# Fitting an antibody Fv to a PIN domain-containing protein

The site on this PIN domain-containing protein posed a mixed chemical problem: aromatic side chains lay among flexible lysines and arginines, with acidic and small polar groups nearby. An antibody had to cover the hydrophobic surface without burying charges that had no partner. The structures and binding effects described here were all computed, and however plausible, none was measured.

Target: MRVMIDTNVLLSSIIFRSSSTVSVIRASTQGPHELLLSTFVIEEARAVVARKWPKRREALEQYLLQLSFETIVTPLTPEPDLFDIRDPNDYPVLYSAIIGAADVFVTGDKDFVDVDVETPTIMTPSEFERFFSH

Starting Fv: VH: QVQLVQSGAELKKPGSSVKVSCKASGYTFTDSFMNWVKQAPGQGLEWIGRIDPFDGETHYNQDFKDKATLTVDKSTNTAYMELSSLRSEDTAVYYCARSYMKGLQDWGQGTLVTVSS VL: DIQMTQSPSTLSASVGDRVTITCKASENIFDNLSWYQQKPGKAPKLLIYGADDLHTGVPSRFSGSGSGTDFTLTISSLQPDDFATYYCGQENMYRATFGQGTKVEVK

The predicted pose of the binder on its target:
């Protein structure tokens, strides 16, 4: 499966090593699965770490260098009417998931329950772990 | 030196709302998270939520999702927490607390909110 | 949600005693644990972050240990200033959770 994650899932794994987000990344980087990262997520992760955890900037770059993933370029001007979502900051990543033909989009954001898309399947880190660990 | 100065005590009637302020100084306001914590009389600490002042992103304790609303004003370096539909169990001291890298390292002095008829 | 369970709820101690407080997390939180001190009528103060790192200005008689799910705060020789309530806490990208507290009082 092709699995895309949002910024908070990535940072939760790197900064806090939260078990569900670590499991998502580990499972997604092992065959037959592929991890997808959008350019939006990569750039946002860098900006957030520079502001909130500046001592972890080098650790983030080393983590990204060691991580096996496919990069999906996020459009600079995404179609704003593709989805009915309340938070426009979540829109670039879901766009990237659709453009990158993701099968699954993993996010901790509860507001995605209102999004009506057939693909990707949207789930939390805990839901992903429950369905795809083992 | 980091300082978080909260607004003064509030006496409120059931069904009303209250907005507590937390003015920050001594650090770059947008580089840290601002957390809010409840302590009911004689009770422990209960995390309400936090806001990133950079972009306004919030995360809430599910128990407070329909009770508390967190906002910031970047021009005054002030965080706000609004409590709606006040009830007697909302009587507590409310703290703002800054987190930067690890832990809740700087705390406001607390704001007592009392809800009584 | 991650639950944090402290023990004991209350302990009585004398100046000079070695005091140990424990905190258990409901799941693996690695070293993402902080300890706080609170005196009556005052805001909490951060003592320890990252399970074992002393916050600036905290006396060296305070120490933290543990990882995973089991954590300990130790006061090597209790001082009069140390009678207070102590909380453990964890945080991640989505939430923070506190233990119930441990009151350290004069024997």
């Amino acid at each position: 499966m092709r699995v895309m994650i949002d910024t908070n899932v990535l940072l939760s794994s790197i900064i806090f090593r939260s078990s569900s987000t670590v499991s998502v990344i580990r499972a997604s980087t092992q065959g037959p699965h592929e991890l997808l990262l959008s350019t939006f997520v990569i750039e946002e992760a860098r900006a957030v770490v520079a502001r909130k955890w500046p001592k972890r900037r080098e650790a983030l770059e080393q983590y990204l260098l060691q991580l096996s993933f496919e990069t999906i370029v996020t459009p600079l001007t995404p179609e704003p009417d593709l989805f009915d979502i309340r938070d426009p900051n979540d829109y670039p990543v879901l766009y990237s998931a659709i453009i990158g033909a993701a099968d699954v989009f993993v996010t901790g954001d509860k507001d995605f329950v209102d999004v009506d898309v057939e693909t990707p399947t949207i789930m939390t880190p805990s839901e992903f772990e429950r369905f795809f660990s083992h | 030196q980091v300082q978080l100065v909260q607004s003064g005590a509030e006496l409120k009637k059931p069904g009303s709302s209250v907005k507590v302020s937390c003015k920050a100084s001594g650090y770059t306001f947008t580089d840290s998270f601002m957390n809010w914590v409840k302590q009911a009389p004689g009770q422990g600490l209960e995390w309400i939520g936090r806001i990133d002042p950079f972009d306004g992103e919030t995360h809430y304790n599910q128990d407070f999702k329909d009770k508390a609303t967190l906002t910031v004003d970047k021009s005054t370096n002030t965080a706000y927490m609004e409590l709606s539909s006040l009830r007697s169990e909302d009587t507590a001291v409310y703290y703002c607390a800054r987190s930067y890298m690890k832990g809740l390292q700087d705390w406001g002095q607390g704001t007592l909110v009392t809800v009584s008829s | 949600d991650i639950q944090m369970t402290q023990s004991p709820s209350t302990l009585s101690a004398s100046v000079g005693d070695r005091v140990t407080i424990t905190c258990k997390a409901s799941e693996n939180i690695f070293d993402n644990l902080s300890w706080y001190q609170q005196k009556p009528g005052k805001a909490p103060k951060l003592l320890i972050y990252g399970a074992d790192d002393l916050h600036t200005g905290v006396p060296s008689r305070f120490s933290g240990s543990g990882s995973g799910t089991d954590f300990t705060l130790t006061i090597s020789s209790l001082q009069p200033d140390d009678f207070a309530t102590y909380y453990c806490g964890q945080e991640n990208m989505y939430r923070a959770t506190f233990g119930q507290g441990t009151k350290v009082e004069v024997k």

Numbering is sequential along each chain, not by an antibody scheme. Antibody residues are marked heavy or light; unmarked residues belong to the target.

## Heavy S32Y/Y100E and light N92W/M93F

Heavy S32Y/Y100E replaced a serine with a backbone hydrogen bond to K52 and a tyrosine lying against K52 and P54. Light N92W/M93F replaced two CDR-L3 residues touching F16, the methionine also reaching N8, L11, S12 and W53.

The candidate was predicted to bind far worse than the starting design. It had no reliable pose, so crowding by the new rings remained only a possible explanation.

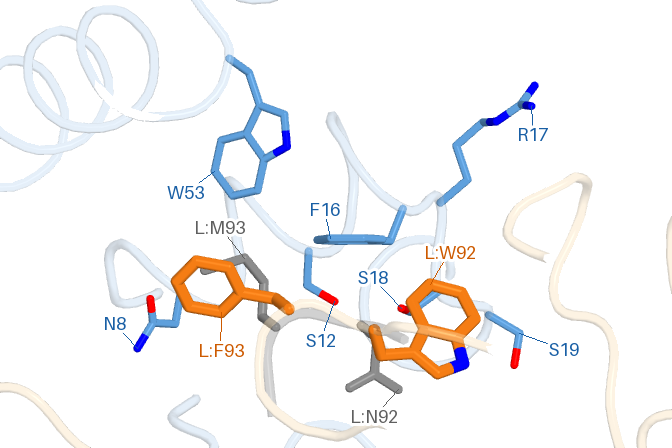
Light N92W/M93F is overlaid on the earlier pose near F16 and W53, with old side chains gray, new ones orange and target residues blue. These views use one predicted model apiece and draw its polar contacts as dashes; some don't hold up in repeat predictions, and the text doesn't count them.

## Heavy F54K/Y100H and light N92Y/M93Y

Heavy F54K/Y100H changed the rings resting on R51 and on K52 and P54, while light N92Y/M93Y put tyrosines at two positions touching F16.

Together these were predicted to be severely damaging, and the Fv could not be placed with confidence. A lysine beside R51 might have been repelled, or the tyrosines might have been too bulky.

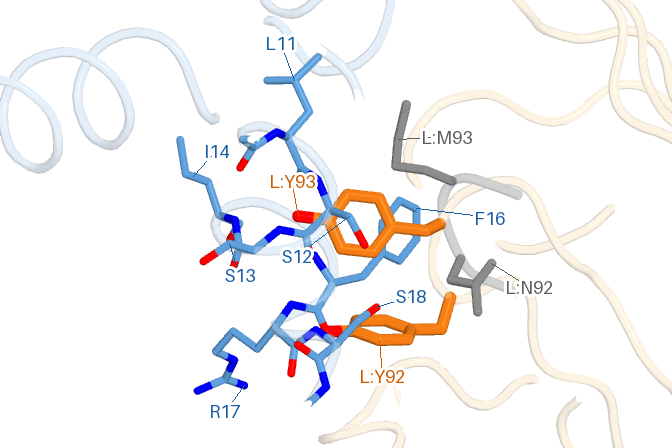
Light N92Y/M93Y is overlaid on the earlier pose beside L11, S12 and F16.

## Light Y94R

Light Y94R exchanged a CDR-L3 tyrosine that lay against N8 and G108 for arginine.

This mutation alone gave what was expected to be a much weaker binder, with no dependable pose. The flat ring probably supplied a fit that a flexible, charged chain could not reproduce.

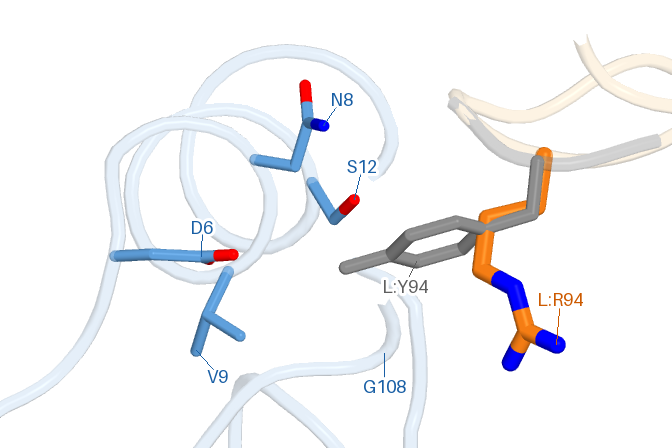
Light Y94R is shown with N8, V9 and G108.

## Heavy T30I

Heavy T30I removed the hydroxyl from a CDR-H1 position that made a backbone hydrogen bond to K52.

The candidate was predicted to bind worse. That bond survived, so the contacts did not explain the loss.

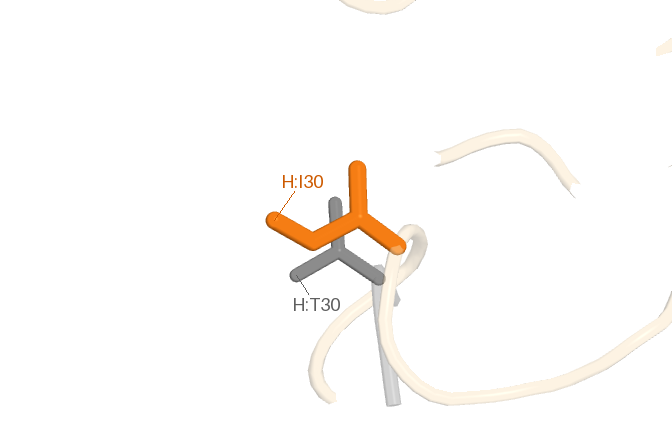
Heavy T30I is shown with no target residue near enough to draw.

## Heavy D31Q/S32T/M101V

Heavy D31Q/S32T/M101V altered an aspartate grazing R51 and K52, the serine bonded to K52, and a CDR-H3 methionine. The methionine lay along W53, P54 and K55 and made backbone hydrogen bonds to K52 and W53.

Predicted binding was far worse, and no credible pose emerged. Short, branched valine may have failed to span that surface, although its effect was not isolated.

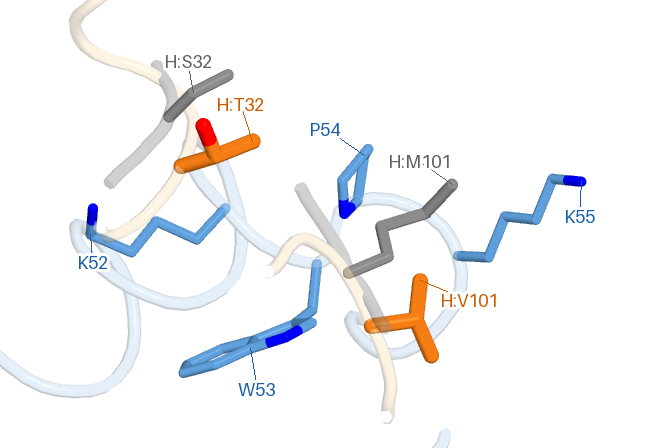
Heavy S32T/M101V is shown with K52, W53, P54 and K55.

## Light N92S

Light N92S shortened the asparagine that pressed against F16.

The mutation was predicted to be advantageous, and this candidate became the running best. The serine only brushed F16 and S18, so added contact was not an evident cause. A smaller residue perhaps let CDR-L3 settle more comfortably.

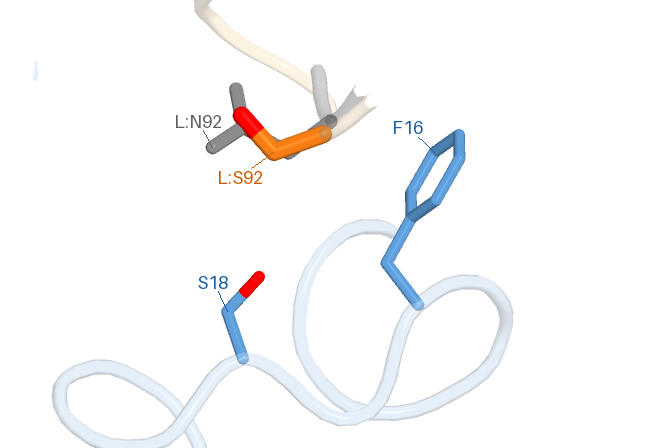
Light N92S is shown beside F16 and S18.

## Heavy F33E

Heavy F33E put a carboxylate in place of the CDR-H1 ring that covered K52 and W53.

The candidate was expected to be a weaker binder than the running best. The glutamate still touched K52 and formed a salt bridge with it, but no longer reached W53. Heavy T30, S32 and Y100 lost contacts with K52, while heavy T30, D31 and D52 gained contacts with R51. The new charge pairs apparently did not repay the lost aromatic packing and the rearrangement.

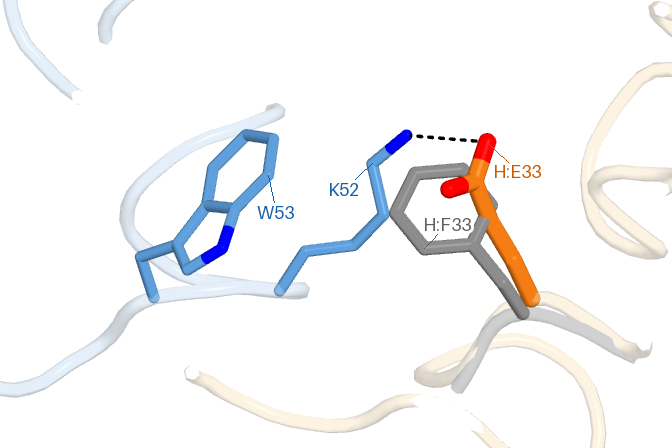
Heavy F33E is shown with K52 and W53.

## Heavy D31E/F54L/E57N and light Y94N

Heavy D31E/F54L/E57N changed the aspartate near R51 and K52, the ring on R51, and a glutamate hydrogen-bonded to N8. Light Y94N removed the tyrosine on N8 and G108, which in the running best also bonded to the V9 backbone.

The combination was predicted to be severely damaging and gave no trustworthy pose. Loss of the tyrosine was a reasonable suspect, given light Y94R.

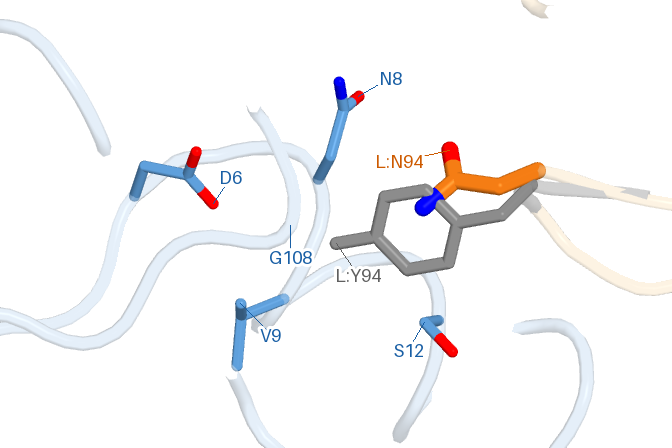
Light Y94N is overlaid on the earlier pose near N8, V9 and G108.

## Heavy D52H and light F30N/Y94L

Heavy D52H replaced the aspartate salt-bridged to K52. Light F30N/Y94L replaced the ring on R17 and the tyrosine by N8, V9 and G108.

This candidate was predicted to bind far worse, and its placement was uncertain. Giving up a charge pair or either aromatic contact could have been responsible.

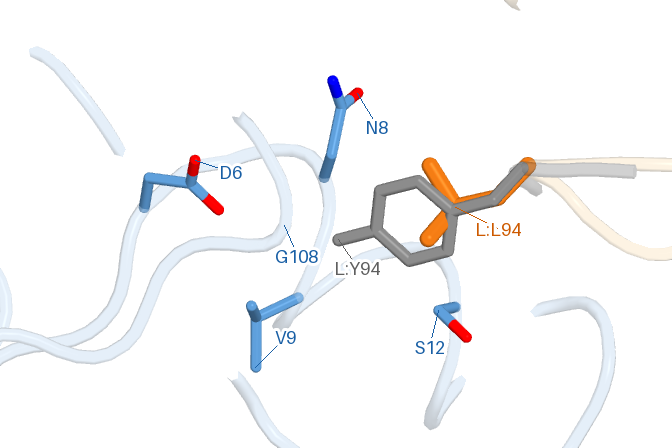
Light Y94L is overlaid on the earlier pose near N8, V9 and G108.

## Heavy E57R/K102M and light F30H

Heavy E57R/K102M reversed the charge of the residue bonded to N8 and replaced a lysine with no persistent target contact. Light F30H changed the CDR-L1 ring lying on R17.

The result was expected to be a stronger binder, and all three mutations were carried forward. The histidine kept the R17 packing and added a hydrogen bond to its backbone, while heavy R57 only grazed N8 and heavy M102 grazed the target's R56. Heavy D31 settled against R51, and heavy M101 recovered the backbone bonds seen in the starting design, though heavy Y100 left K52. A ring able to both pack and hydrogen-bond plausibly helped, but the credit could not be divided.

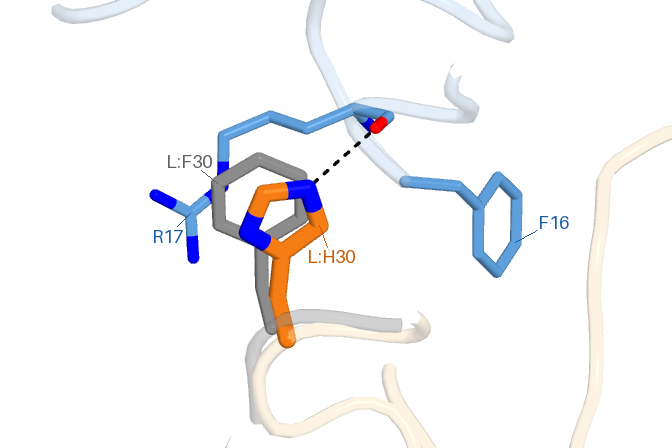
Light F30H is shown with F16 and R17.

## Heavy P53S and light E91T/S92T

Heavy P53S replaced a CDR-H2 proline in marginal contact with K52. Light E91T/S92T changed a glutamate lying against F16 and the serine skimming F16 and S18.

A much weaker binder was predicted, without a well-defined pose. Losing proline may have loosened its loop, or adjacent branched threonines may have fitted poorly beside F16.

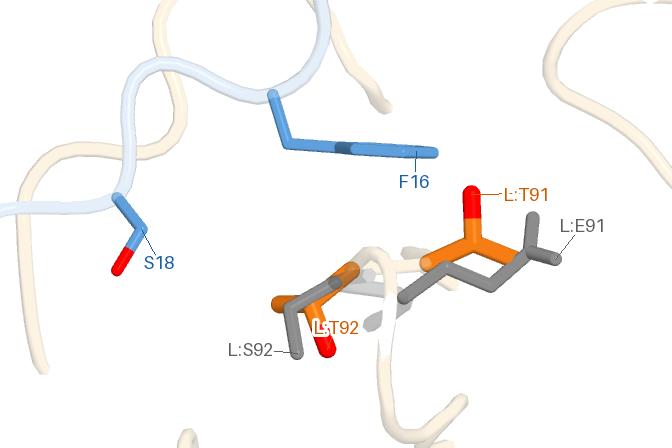
Light E91T/S92T is shown beside F16 and S18.

## Heavy D31Y/S32Y and light Y94T

Heavy D31Y/S32Y enlarged the residues touching R51 and bonding to K52. Light Y94T shortened the one contacting N8, V9 and G108.

These mutations were predicted to be highly damaging, and no reliable contacts could be assigned. Threonine probably lacked the tyrosine's reach, and the new rings may have crowded CDR-H1.

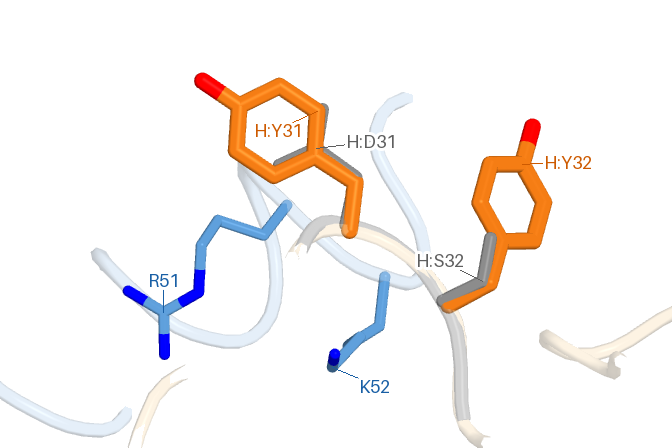
Heavy D31Y/S32Y is overlaid on the earlier pose beside R51 and K52.

## Heavy H59Y/Y100W and light E27D/D52S

Heavy H59Y/Y100W enlarged a histidine that scarcely reached N8 and the tyrosine resting on P54. Light E27D/D52S shortened a glutamate bonded to S19 and replaced an aspartate with no lasting target contact.

The candidate was predicted to bind better and became the running best. Heavy Y59 lay against N8 and hydrogen-bonded to it, while heavy W100 covered K52 and P54 and bonded to the R51 backbone. Heavy R57 gained a salt bridge to D109. Light D27 kept the S19 bond, and light S52 remained unengaged. The larger rings seemed the likeliest contributors, though neither was tested alone.

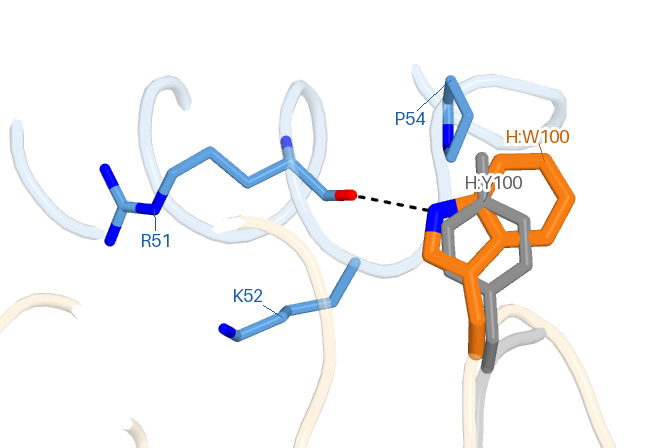
Heavy Y100W is shown with R51, K52 and P54.

## Heavy Y59H/W100Y and light S92N

Heavy Y59H/W100Y restored the starting residues at the positions contacting N8 and R51, K52 and P54. Light S92N did the same beside F16 and S18.

The reversions were predicted to be damaging. Heavy H59 hardly reached N8, and heavy Y100 held only P54. Light N92 regained F16, but light E91 lost its packing there, as did heavy D52 on K52. This agreed with the earlier gains without separating the three positions.

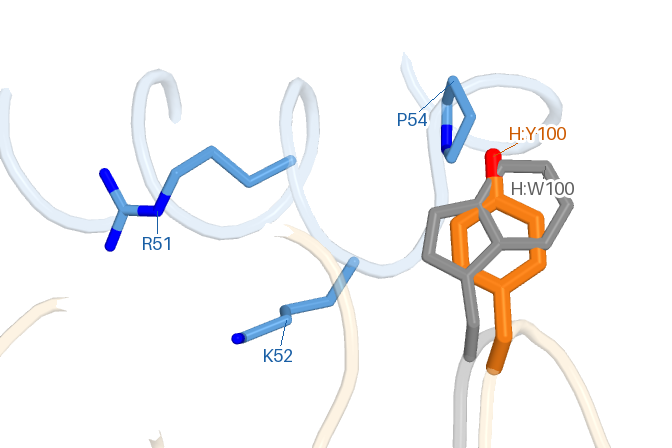
Heavy W100Y is shown with R51, K52 and P54.

## Heavy E57R/H59Y/Y100W/K102M and light E27D/F30H/D52S/N92S

The best design overall carried these mutations. It had a confidently modelled interface and was expected to be a far stronger binder than the starting Fv.

Final Fv: VH: QVQLVQSGAELKKPGSSVKVSCKASGYTFTDSFMNWVKQAPGQGLEWIGRIDPFDGRTYYNQDFKDKATLTVDKSTNTAYMELSSLRSEDTAVYYCARSWMMGLQDWGQGTLVTVSS VL: DIQMTQSPSTLSASVGDRVTITCKASDNIHDNLSWYQQKPGKAPKLLIYGASDLHTGVPSRFSGSGSGTDFTLTISSLQPDDFATYYCGQESMYRATFGQGTKVEVK

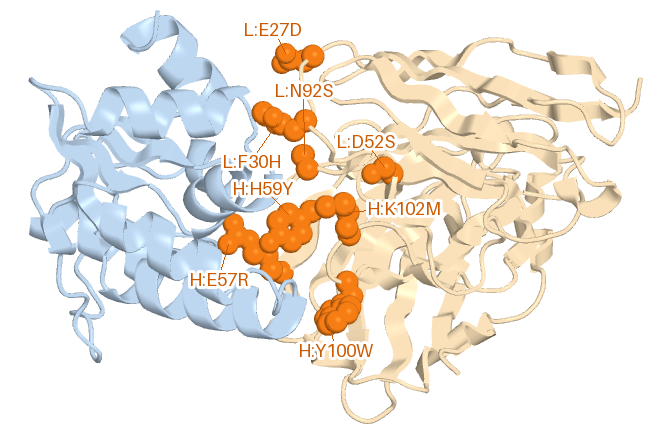
The whole final complex is shown with the target pale blue, the binder pale orange and the mutated side chains as orange spheres.

The predictions favored broad packing over the target's R51–K55 stretch, supplied by aromatics at heavy 33, 54 and 100 and methionine at heavy 101. Heavy D52 paired with K52, supported by backbone bonds from heavy T30 and heavy S32. Around F16 and R17, the preferred design kept light N32, E91 and M93, with a small serine at light 92 and a hydrogen-bonding ring at light 30. Near N8, it used tyrosines at heavy 59 and light 94, with heavy R57 reaching D109.

The predictions argued against trading heavy F33 for an acid, putting isoleucine at heavy 30, or replacing light Y94, whose loss always accompanied a large predicted drop. Bulky rings at heavy 32 and light 92 and 93 also looked best avoided, though that evidence came only from combined mutations.